The site on this RiboL-PSP-HEPN domain-containing protein posed a mixed chemical problem. A loop exposed an aspartate and backbone groups that need hydrogen-bond partners once water is displaced, while the neighbouring helices presented leucines and tyrosines. The binder, a nanobody, had to meet both kinds of surface at once.

Target sequence: MKHETDNATKTYLKLKMFELQGYDKFHQLRKLDYRPSNLGFGANVKTGDIVRFASRIRLAKSFRGIKVEGYSQETVSGYDAFFIVFLTHSALEQFLKINSLDSKTLCSLIATYNSEKVIQEFIKKDKEGKLYNFLYEKLQDKKLKAKLNECRNQKNTNVADLSASIRHIFAHGYLCAHTNGIYPKNVSSICTSISDFLLNFMDAEFSKKIEEFYKKLYMN

Starting nanobody: ELQLVESGGGLVQAGGSLTVSCAASGRSISGFTLGWSRQAPGKERELVAVISTGSDTKYADTVKGRFTISRDNAKNTLYLQMNSLKPEDTAMYYCAARLPGEADFAYWGQGTQVTVSG

Co-folded model of the target and the binder:
Amino acid sequence: MKHETDNATKTYLKLKMFELQGYDKFHQLRKLDYRPSNLGFGANVKTGDIVRFASRIRLAKSFRGIKVEGYSQETVSGYDAFFIVFLTHSALEQFLKINSLDSKTLCSLIATYNSEKVIQEFIKKDKEGKLYNFLYEKLQDKKLKAKLNECRNQKNTNVADLSASIRHIFAHGYLCAHTNGIYPKNVSSICTSISDFLLNFMDAEFSKKIEEFYKKLYMN
Amino acid sequence: ELQLVESGGGLVQAGGSLTVSCAASGRSISGFTLGWSRQAPGKERELVAVISTGSDTKYADTVKGRFTISRDNAKNTLYLQMNSLKPEDTAMYYCAARLPGEADFAYWGQGTQVTVSG
Repeated sequence: MKHETDNATKTYLKLKMFELQGYDKFHQLRKLDYRPSNLGFGANVKTGDIVRFASRIRLAKSFRGIKVEGYSQETVSGYDAFFIVFLTHSALEQFLKINSLDSKTLCSLIATYNSEKVIQEFIKKDKEGKLYNFLYEKLQDKKLKAKLNECRNQKNTNVADLSASIRHIFAHGYLCAHTNGIYPKNVSSICTSISDFLLNFMDAEFSKKIEEFYKKLYMN
Repeated sequence: ELQLVESGGGLVQAGGSLTVSCAASGRSISGFTLGWSRQAPGKERELVAVISTGSDTKYADTVKGRFTISRDNAKNTLYLQMNSLKPEDTAMYYCAARLPGEADFAYWGQGTQVTVSG
């Protein structure tokens, strides 16, 4: 047998480490003639939508930084933080699509995962509110601004509103790590907390659908 | 419409082997995902084996390594080979079918009794 075995095995193990939890079980069920709608995903969800979601999860989990010439490593770490949230939120958008979730339902679901701790970490690490003020000033969407303000006041524990705010500002080319006195270490901590929460949330919800289907299957 | 009739049940000694069969009529089984379920007295029905239209299989942990599901589309028949039988395998065994993309088995036989003594 010709062996790229060590490299292929290392690549497989590395990809499995970053893989969406329950993804291999999803493929096993597909081989048994089940479709995404049978597994609790939205009625129009196709296998390709699940594959794209898994790909975005893998990318977010495996991201290890950018290369940017002319910037300090401290400044680059701030950009890395915004990139990981951007990638995580991209996965969340696919998560909403495959589950046909609206924002109200997402908010309720996130709240069941102790999301208030992420909001508390955001507030604690955002010294003098500098990141919040920057996001709030630059956001133009009044609904999202209001939701961000409610996060600041601990009346909204929807972590997805934090990631949406950061993704929006990042997508429009505003960078806050070095121009507003914000410490990249604190930005990194905040963004890591947001990303870890959302990735774990999506893993848990995806895995739950797979396990609930197995339970339903055996009860028939 | 698809109709399923099980046969081959009976009394067998612990450690023994038995094959149950499911004869289908009315439609070809080639387009169906097939399975075997069992129900012991006082217990809920348990799906023990599934075989897809492409012959991929899945087994309950309680029977893995001992039971083998197979299909013969030309004979319109589903089989369950049961080896190393245990008293806990005593149950009514039901043949079942579903269309791909449906979550639930919609077609069921009347069952065949398997009793494992000893």

All structures and effects on binding were computed, not measured, and each outcome reflects how a predicted interface was judged. Residues are numbered sequentially along each chain, not by an antibody scheme.

At the start, the nanobody's CDR2 lay against target K31, L32 and D33, CDR3 reached target L32, D33, Y34, N38 and N220, and framework L47 rested on target L217. Each design was built on the baseline, the best design so far, and compared with it. All substitutions were in the binder.

## Design 1: D56P/R98T

With D56P/R98T, computed binding went down sharply, and the starting nanobody remained the baseline. In CDR3, R98 had hydrogen-bonded to the backbone of target L32 and D33 and to Y34, against which it also lay. In CDR2, D56 had touched target K31. The variant could not be placed reliably. Threonine probably lacked arginine's reach, although proline may also have distorted CDR2.

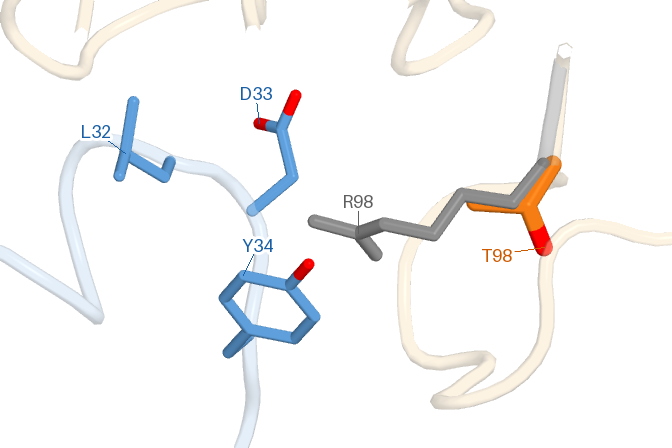
R98T is overlaid on the earlier pose near target L32, D33 and Y34, with the old side chain gray, the new one orange and target residues blue. These views use one predicted model apiece and draw its polar contacts as dashes; the description keeps to bonds found in a majority of the models.

## Design 2: Y59A/E102D/F105Y

Y59A/E102D/F105Y improved the modelled interface and became the baseline. Before and after, these positions only grazed the target: CDR2 residue 59 at Y218, CDR3 residue 102 at Y34 and N38, and residue 105 at Y34. Binder R98 gained packing against target D33, perhaps through a small adjustment of CDR3, but the contacts did not single out any substitution.

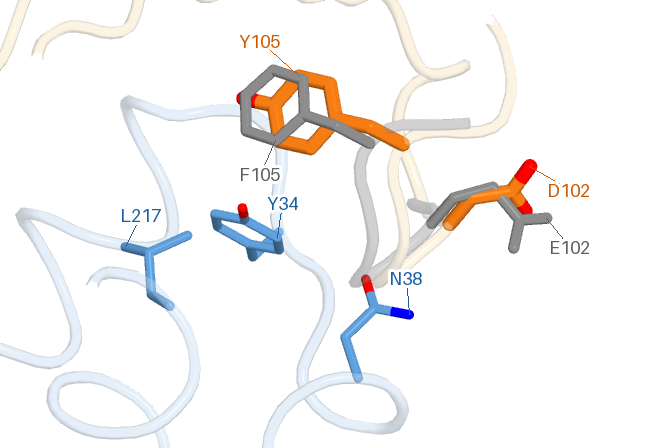
E102D and F105Y are shown with target Y34, N38 and L217.

## Design 3: R98F/P100L

R98F/P100L was expected to hurt binding badly and was dropped. Both CDR3 residues had lain against target D33, with R98 also hydrogen-bonding along target L32 to Y34. No dependable pose emerged. Phenylalanine's side chain cannot donate hydrogen bonds, a plausible cause, though the larger leucine could have contributed.

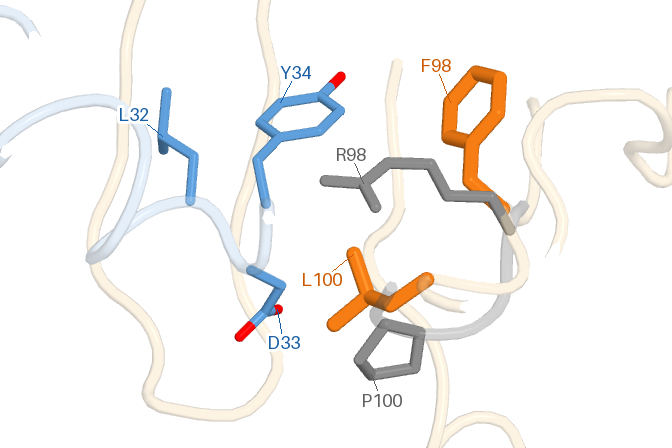
R98F and P100L are superimposed on the earlier pose beside target L32, D33 and Y34.

## Design 4: T53E/D56W/P100R

The modelled interface deteriorated with T53E/D56W/P100R, so the baseline stood. In CDR2, E53 kept the backbone hydrogen bond to target D33 but lost threonine's side-chain bond and packing. W56 spread from target K31 onto L32, and R100 formed a salt bridge with D33, while binder R98 lost its hold on that aspartate. The lost bonds, and a new carboxylate near D33, may have outweighed the gains.

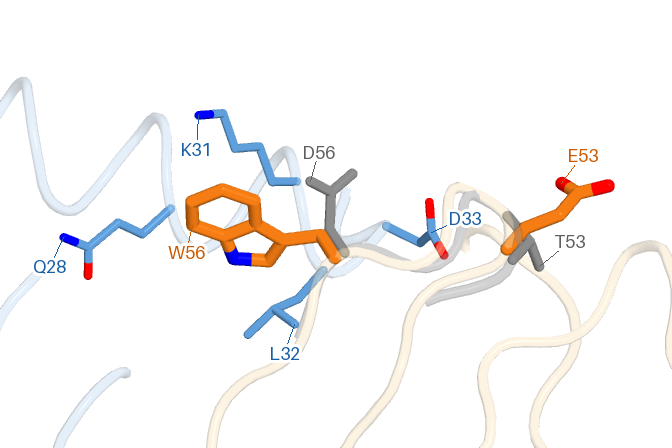
D56W and T53E are shown with target Q28, K31, L32 and D33.

## Design 5: D56N/P100A

Computed binding went up with D56N/P100A, and both substitutions were carried forward. N56 still rested on target K31, and A100 on target D33. The backbone of binder G101 gained a hydrogen bond to target R35, while packing was lost between binder A60 and target Y218 and between binder R98 and target D33. Removing proline may have relaxed CDR3, but the R35 bond had also appeared in design 4, and neutralizing position 56 could have mattered as much.

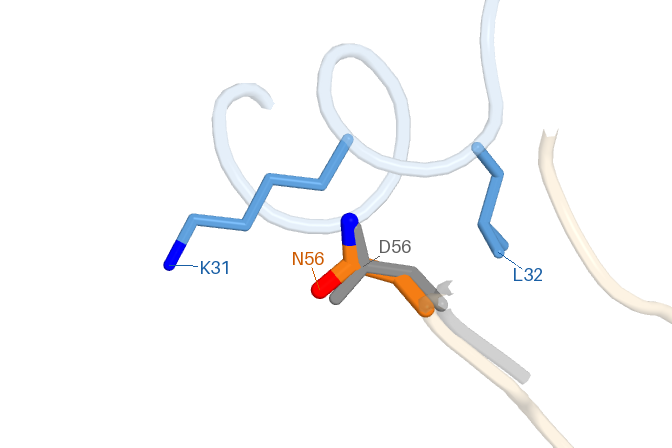
D56N is shown beside target K31 and L32.

## Design 6: S52I/D102I

S52I/D102I made the modelled interface much worse and was not kept. S52 in CDR2 had hydrogen-bonded to the backbone of target K31 and sat against L32, whereas binder D102 was peripheral. The new complex was too uncertain to read. Exchanging a small hydroxyl-bearing side chain for a branched hydrocarbon so near the target backbone seemed the likelier cause.

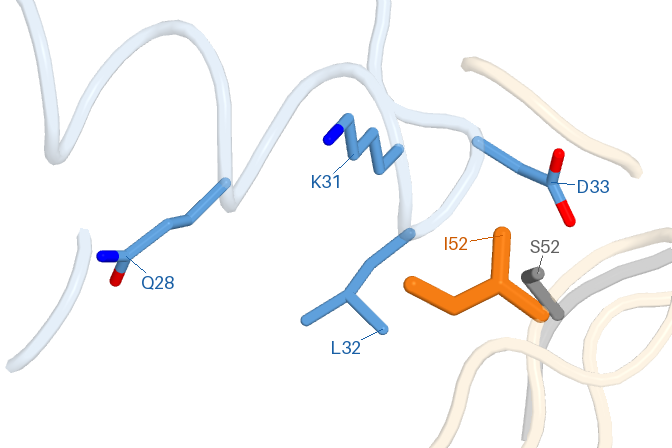
S52I is laid onto the earlier pose with target Q28, K31, L32 and D33.

## Design 7: K58L/A59Y

K58L/A59Y was expected to help binding and gave the new baseline. In the preceding baseline, K58 of CDR2 had packed only against target L32. Leucine contacted target L32, Y214 and Y218, and binder L47 also reached Y218. A nonpolar side chain plausibly suited this patch better than a charged one. The restored Y59 only brushed target Y218, though its contribution could not be separated.

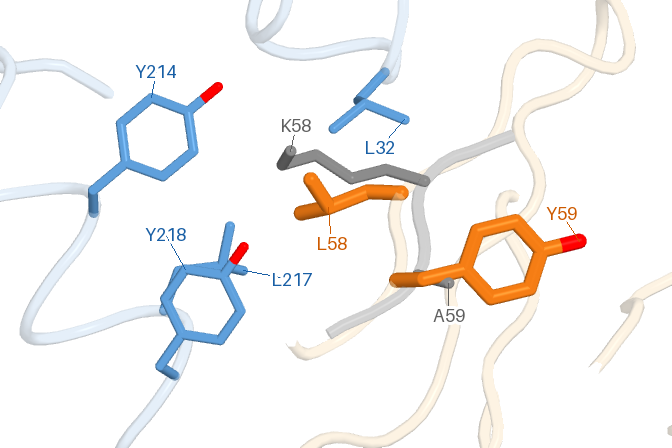
K58L and A59Y are shown with target L32, Y214, L217 and Y218.

## Design 8: L58F/A100H

L58F/A100H lowered computed binding, leaving the baseline unchanged. F58 added target L217 to leucine's contacts, and H100 added a hydrogen bond to target D33. However, binder L47 came off target Y218, and binder R98 lost its bond to the D33 backbone. The larger side chains may have made their contacts at their neighbours' expense.

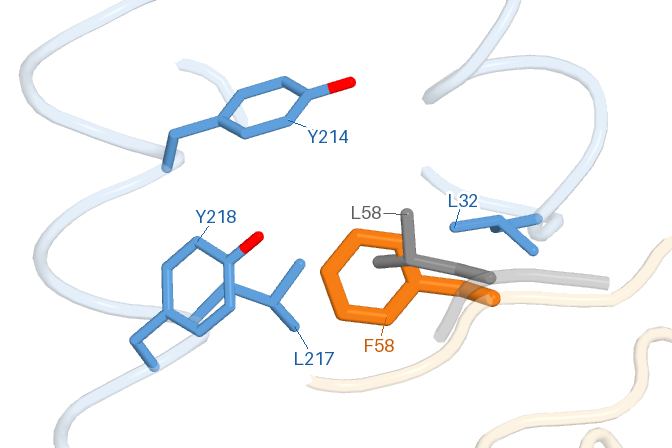
L58F is shown among target L32, Y214, L217 and Y218.

## Design 9: N56Q/D102S

Computed binding stayed about level with N56Q/D102S, and the baseline was retained. Glutamine lay against target K31 as asparagine had, and S102 skimmed target Y34 and N38 as aspartate had. This suggested tolerance for a longer amide at 56 and little need for a charge at 102.

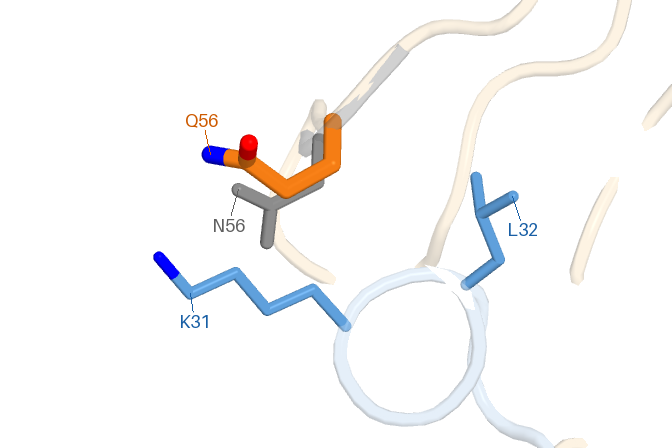
N56Q is shown next to target K31 and L32.

## Design 10: S52N/T57R/Y105N

The modelled interface deteriorated severely with S52N/T57R/Y105N, which was discarded. N52 retained serine's contacts with target K31 and L32, R57 remained marginal at L32, and N105 lost a faint contact with target Y34. The pose shifted, however, and binder T33 and T53 lost their hydrogen bonds to target D33. The longer asparagine may have displaced the binder, although the other substitutions could not be excluded.

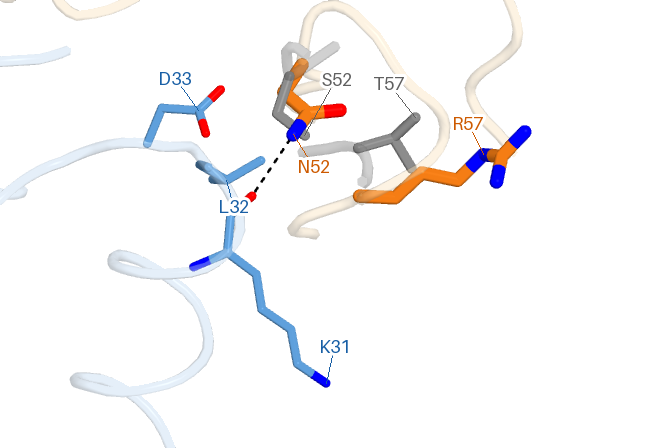
S52N and T57R are shown with target K31, L32 and D33.

## Design 11: R98F/D102L/Y105F

R98F/D102L/Y105F was expected to hurt binding and was set aside. F98 lay on target L217 instead of bonding to the L32 to Y34 stretch, while L102 and F105 made little or no contact. The nanobody shifted, gaining packing on target L32, Y214 and Y218 but losing hydrogen bonds from its own T33, S52 and T53. Added nonpolar contact apparently did not replace the polar network.

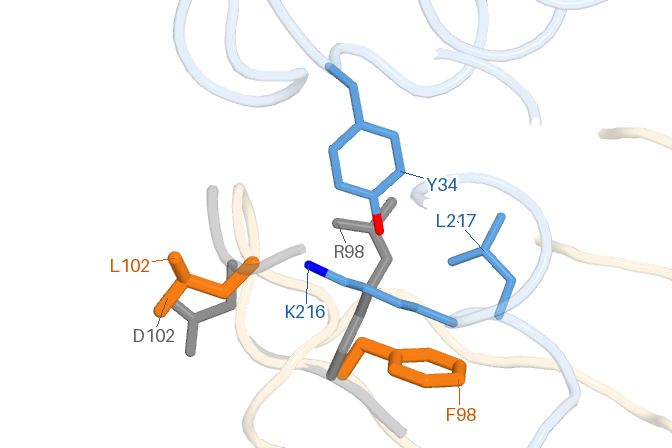
R98F and D102L are shown with target Y34, K216 and L217, with the old binder laid onto the new pose.

## Design 12: T53N/L58W

Computed binding fell with T53N/L58W, and neither substitution was kept. Like glutamate earlier, N53 preserved only the backbone bond to target D33, suggesting that threonine's shape and hydroxyl mattered beyond its lack of charge. W58 touched target L32 and Y218 but not Y214, and binder L47 again lost target Y218. Either change could have caused the decline.

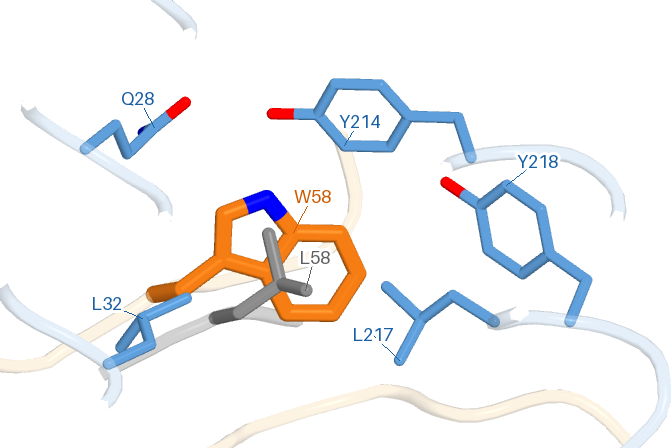
L58W is shown with target Q28, L32, Y214, L217 and Y218.

## Design 13: S52W/A103V

S52W/A103V sent computed binding far down, and the baseline held. S52 had fitted against target K31 and L32, and A103 in CDR3 against target N38. The variant had no trustworthy pose. Tryptophan probably overfilled the space at 52, consistent with the isoleucine and asparagine designs, though valine may have added crowding.

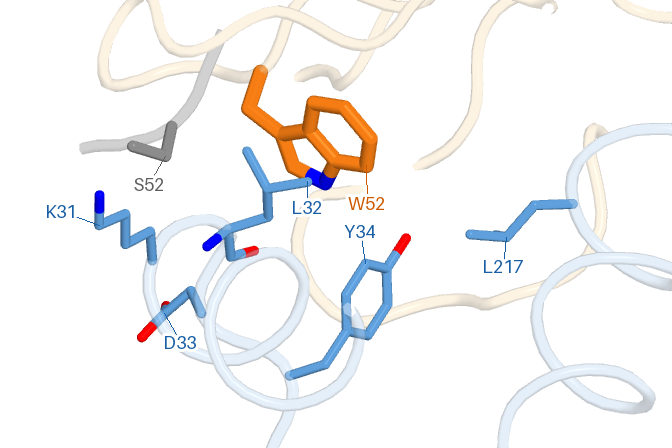
S52W is shown with target K31, L32, D33, Y34 and L217.

## Design 14: V50I/Y105F

The modelled interface improved with V50I/Y105F, which became the baseline. V50 in CDR2 had scarcely reached target L32, whereas isoleucine, one carbon larger, packed against target L217. Framework S37 and L47 also gained hydrogen bonds to the backbone of target N220. Position 105, back to phenylalanine, still only grazed target Y34, so better nonpolar filling at 50 was the likelier, though unproven, explanation.

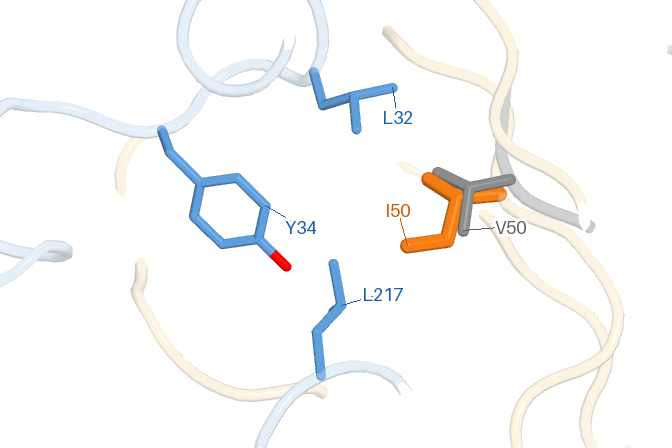
V50I is shown with target L32, Y34 and L217.

## Design 15: T53K/T57Y/R98L

T53K/T57Y/R98L was expected to hurt binding greatly and was not carried forward. It removed the side chains of both T53 and R98, which had hydrogen-bonded at and around target D33, while binder T57 had hardly met target L32. The prediction gave no reliable placement. Lysine's positive charge apparently could not compensate, even with an aspartate nearby.

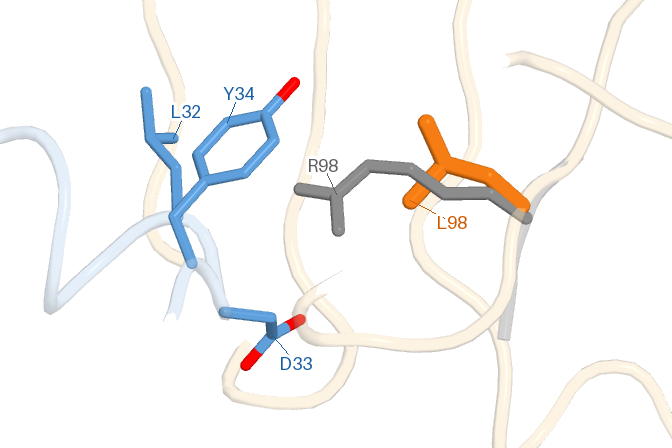
R98L is overlaid on the earlier pose with target L32, D33 and Y34.

## Design 16: R98F/A100Y/A103S

With R98F/A100Y/A103S, computed binding dropped steeply, and the baseline stayed. R98 had bonded along target L32 to Y34, while A100 and A103 had rested on target D33 and N38, respectively. No new contacts could be assigned with confidence. Loss of arginine was again the main suspect, possibly compounded by tyrosine's bulk at 100.

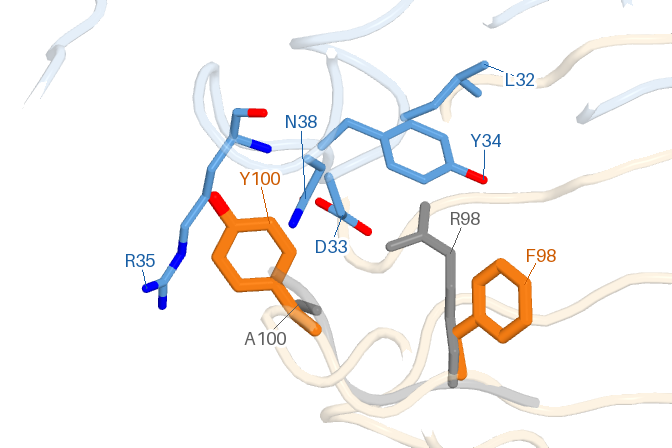
R98F and A100Y are superimposed on the earlier pose with target L32, D33, Y34, R35 and N38.

## The final design

Design 14 was the best overall, with a confidently modelled interface and far better computed binding than the start. It carried V50I/D56N/K58L/P100A/E102D, positions 59 and 105 having returned to their original residues.

Final sequence: ELQLVESGGGLVQAGGSLTVSCAASGRSISGFTLGWSRQAPGKERELVAIISTGSNTLYADTVKGRFTISRDNAKNTLYLQMNSLKPEDTAMYYCAARLAGDADFAYWGQGTQVTVSG

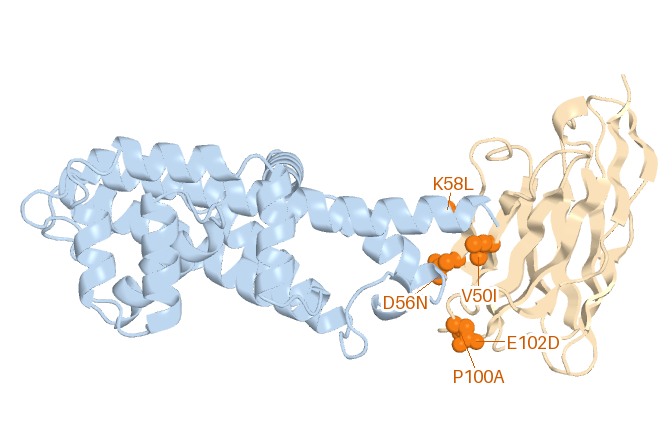
The whole final complex is shown with the target pale blue, the binder pale orange and side chains that differ from the start as orange spheres.

## What the predictions favored

The predictions favored a binder that satisfied target D33 and the nearby backbone with well-placed hydrogen bonds. Binder T33, T53 and the G101 backbone engaged D33, a small serine at 52 met the target K31 backbone, and arginine at 98 spanned target L32 to Y34. Every design that replaced S52, T53 or R98 fared worse, although each also carried other substitutions.

Beside this polar core, they favored medium-sized aliphatic side chains, with binder L47, I50 and L58 covering target L32, Y214, L217 and Y218. A neutral amide suited binder position 56, and alanine suited 100 and 103, while 59, 102 and 105 were peripheral and tolerated some variation.

The changes to avoid, by these predictions, were larger residues at 52 or 100, aromatic rings at 58, and any trade of the hydrogen bonds around target D33 for extra packing elsewhere.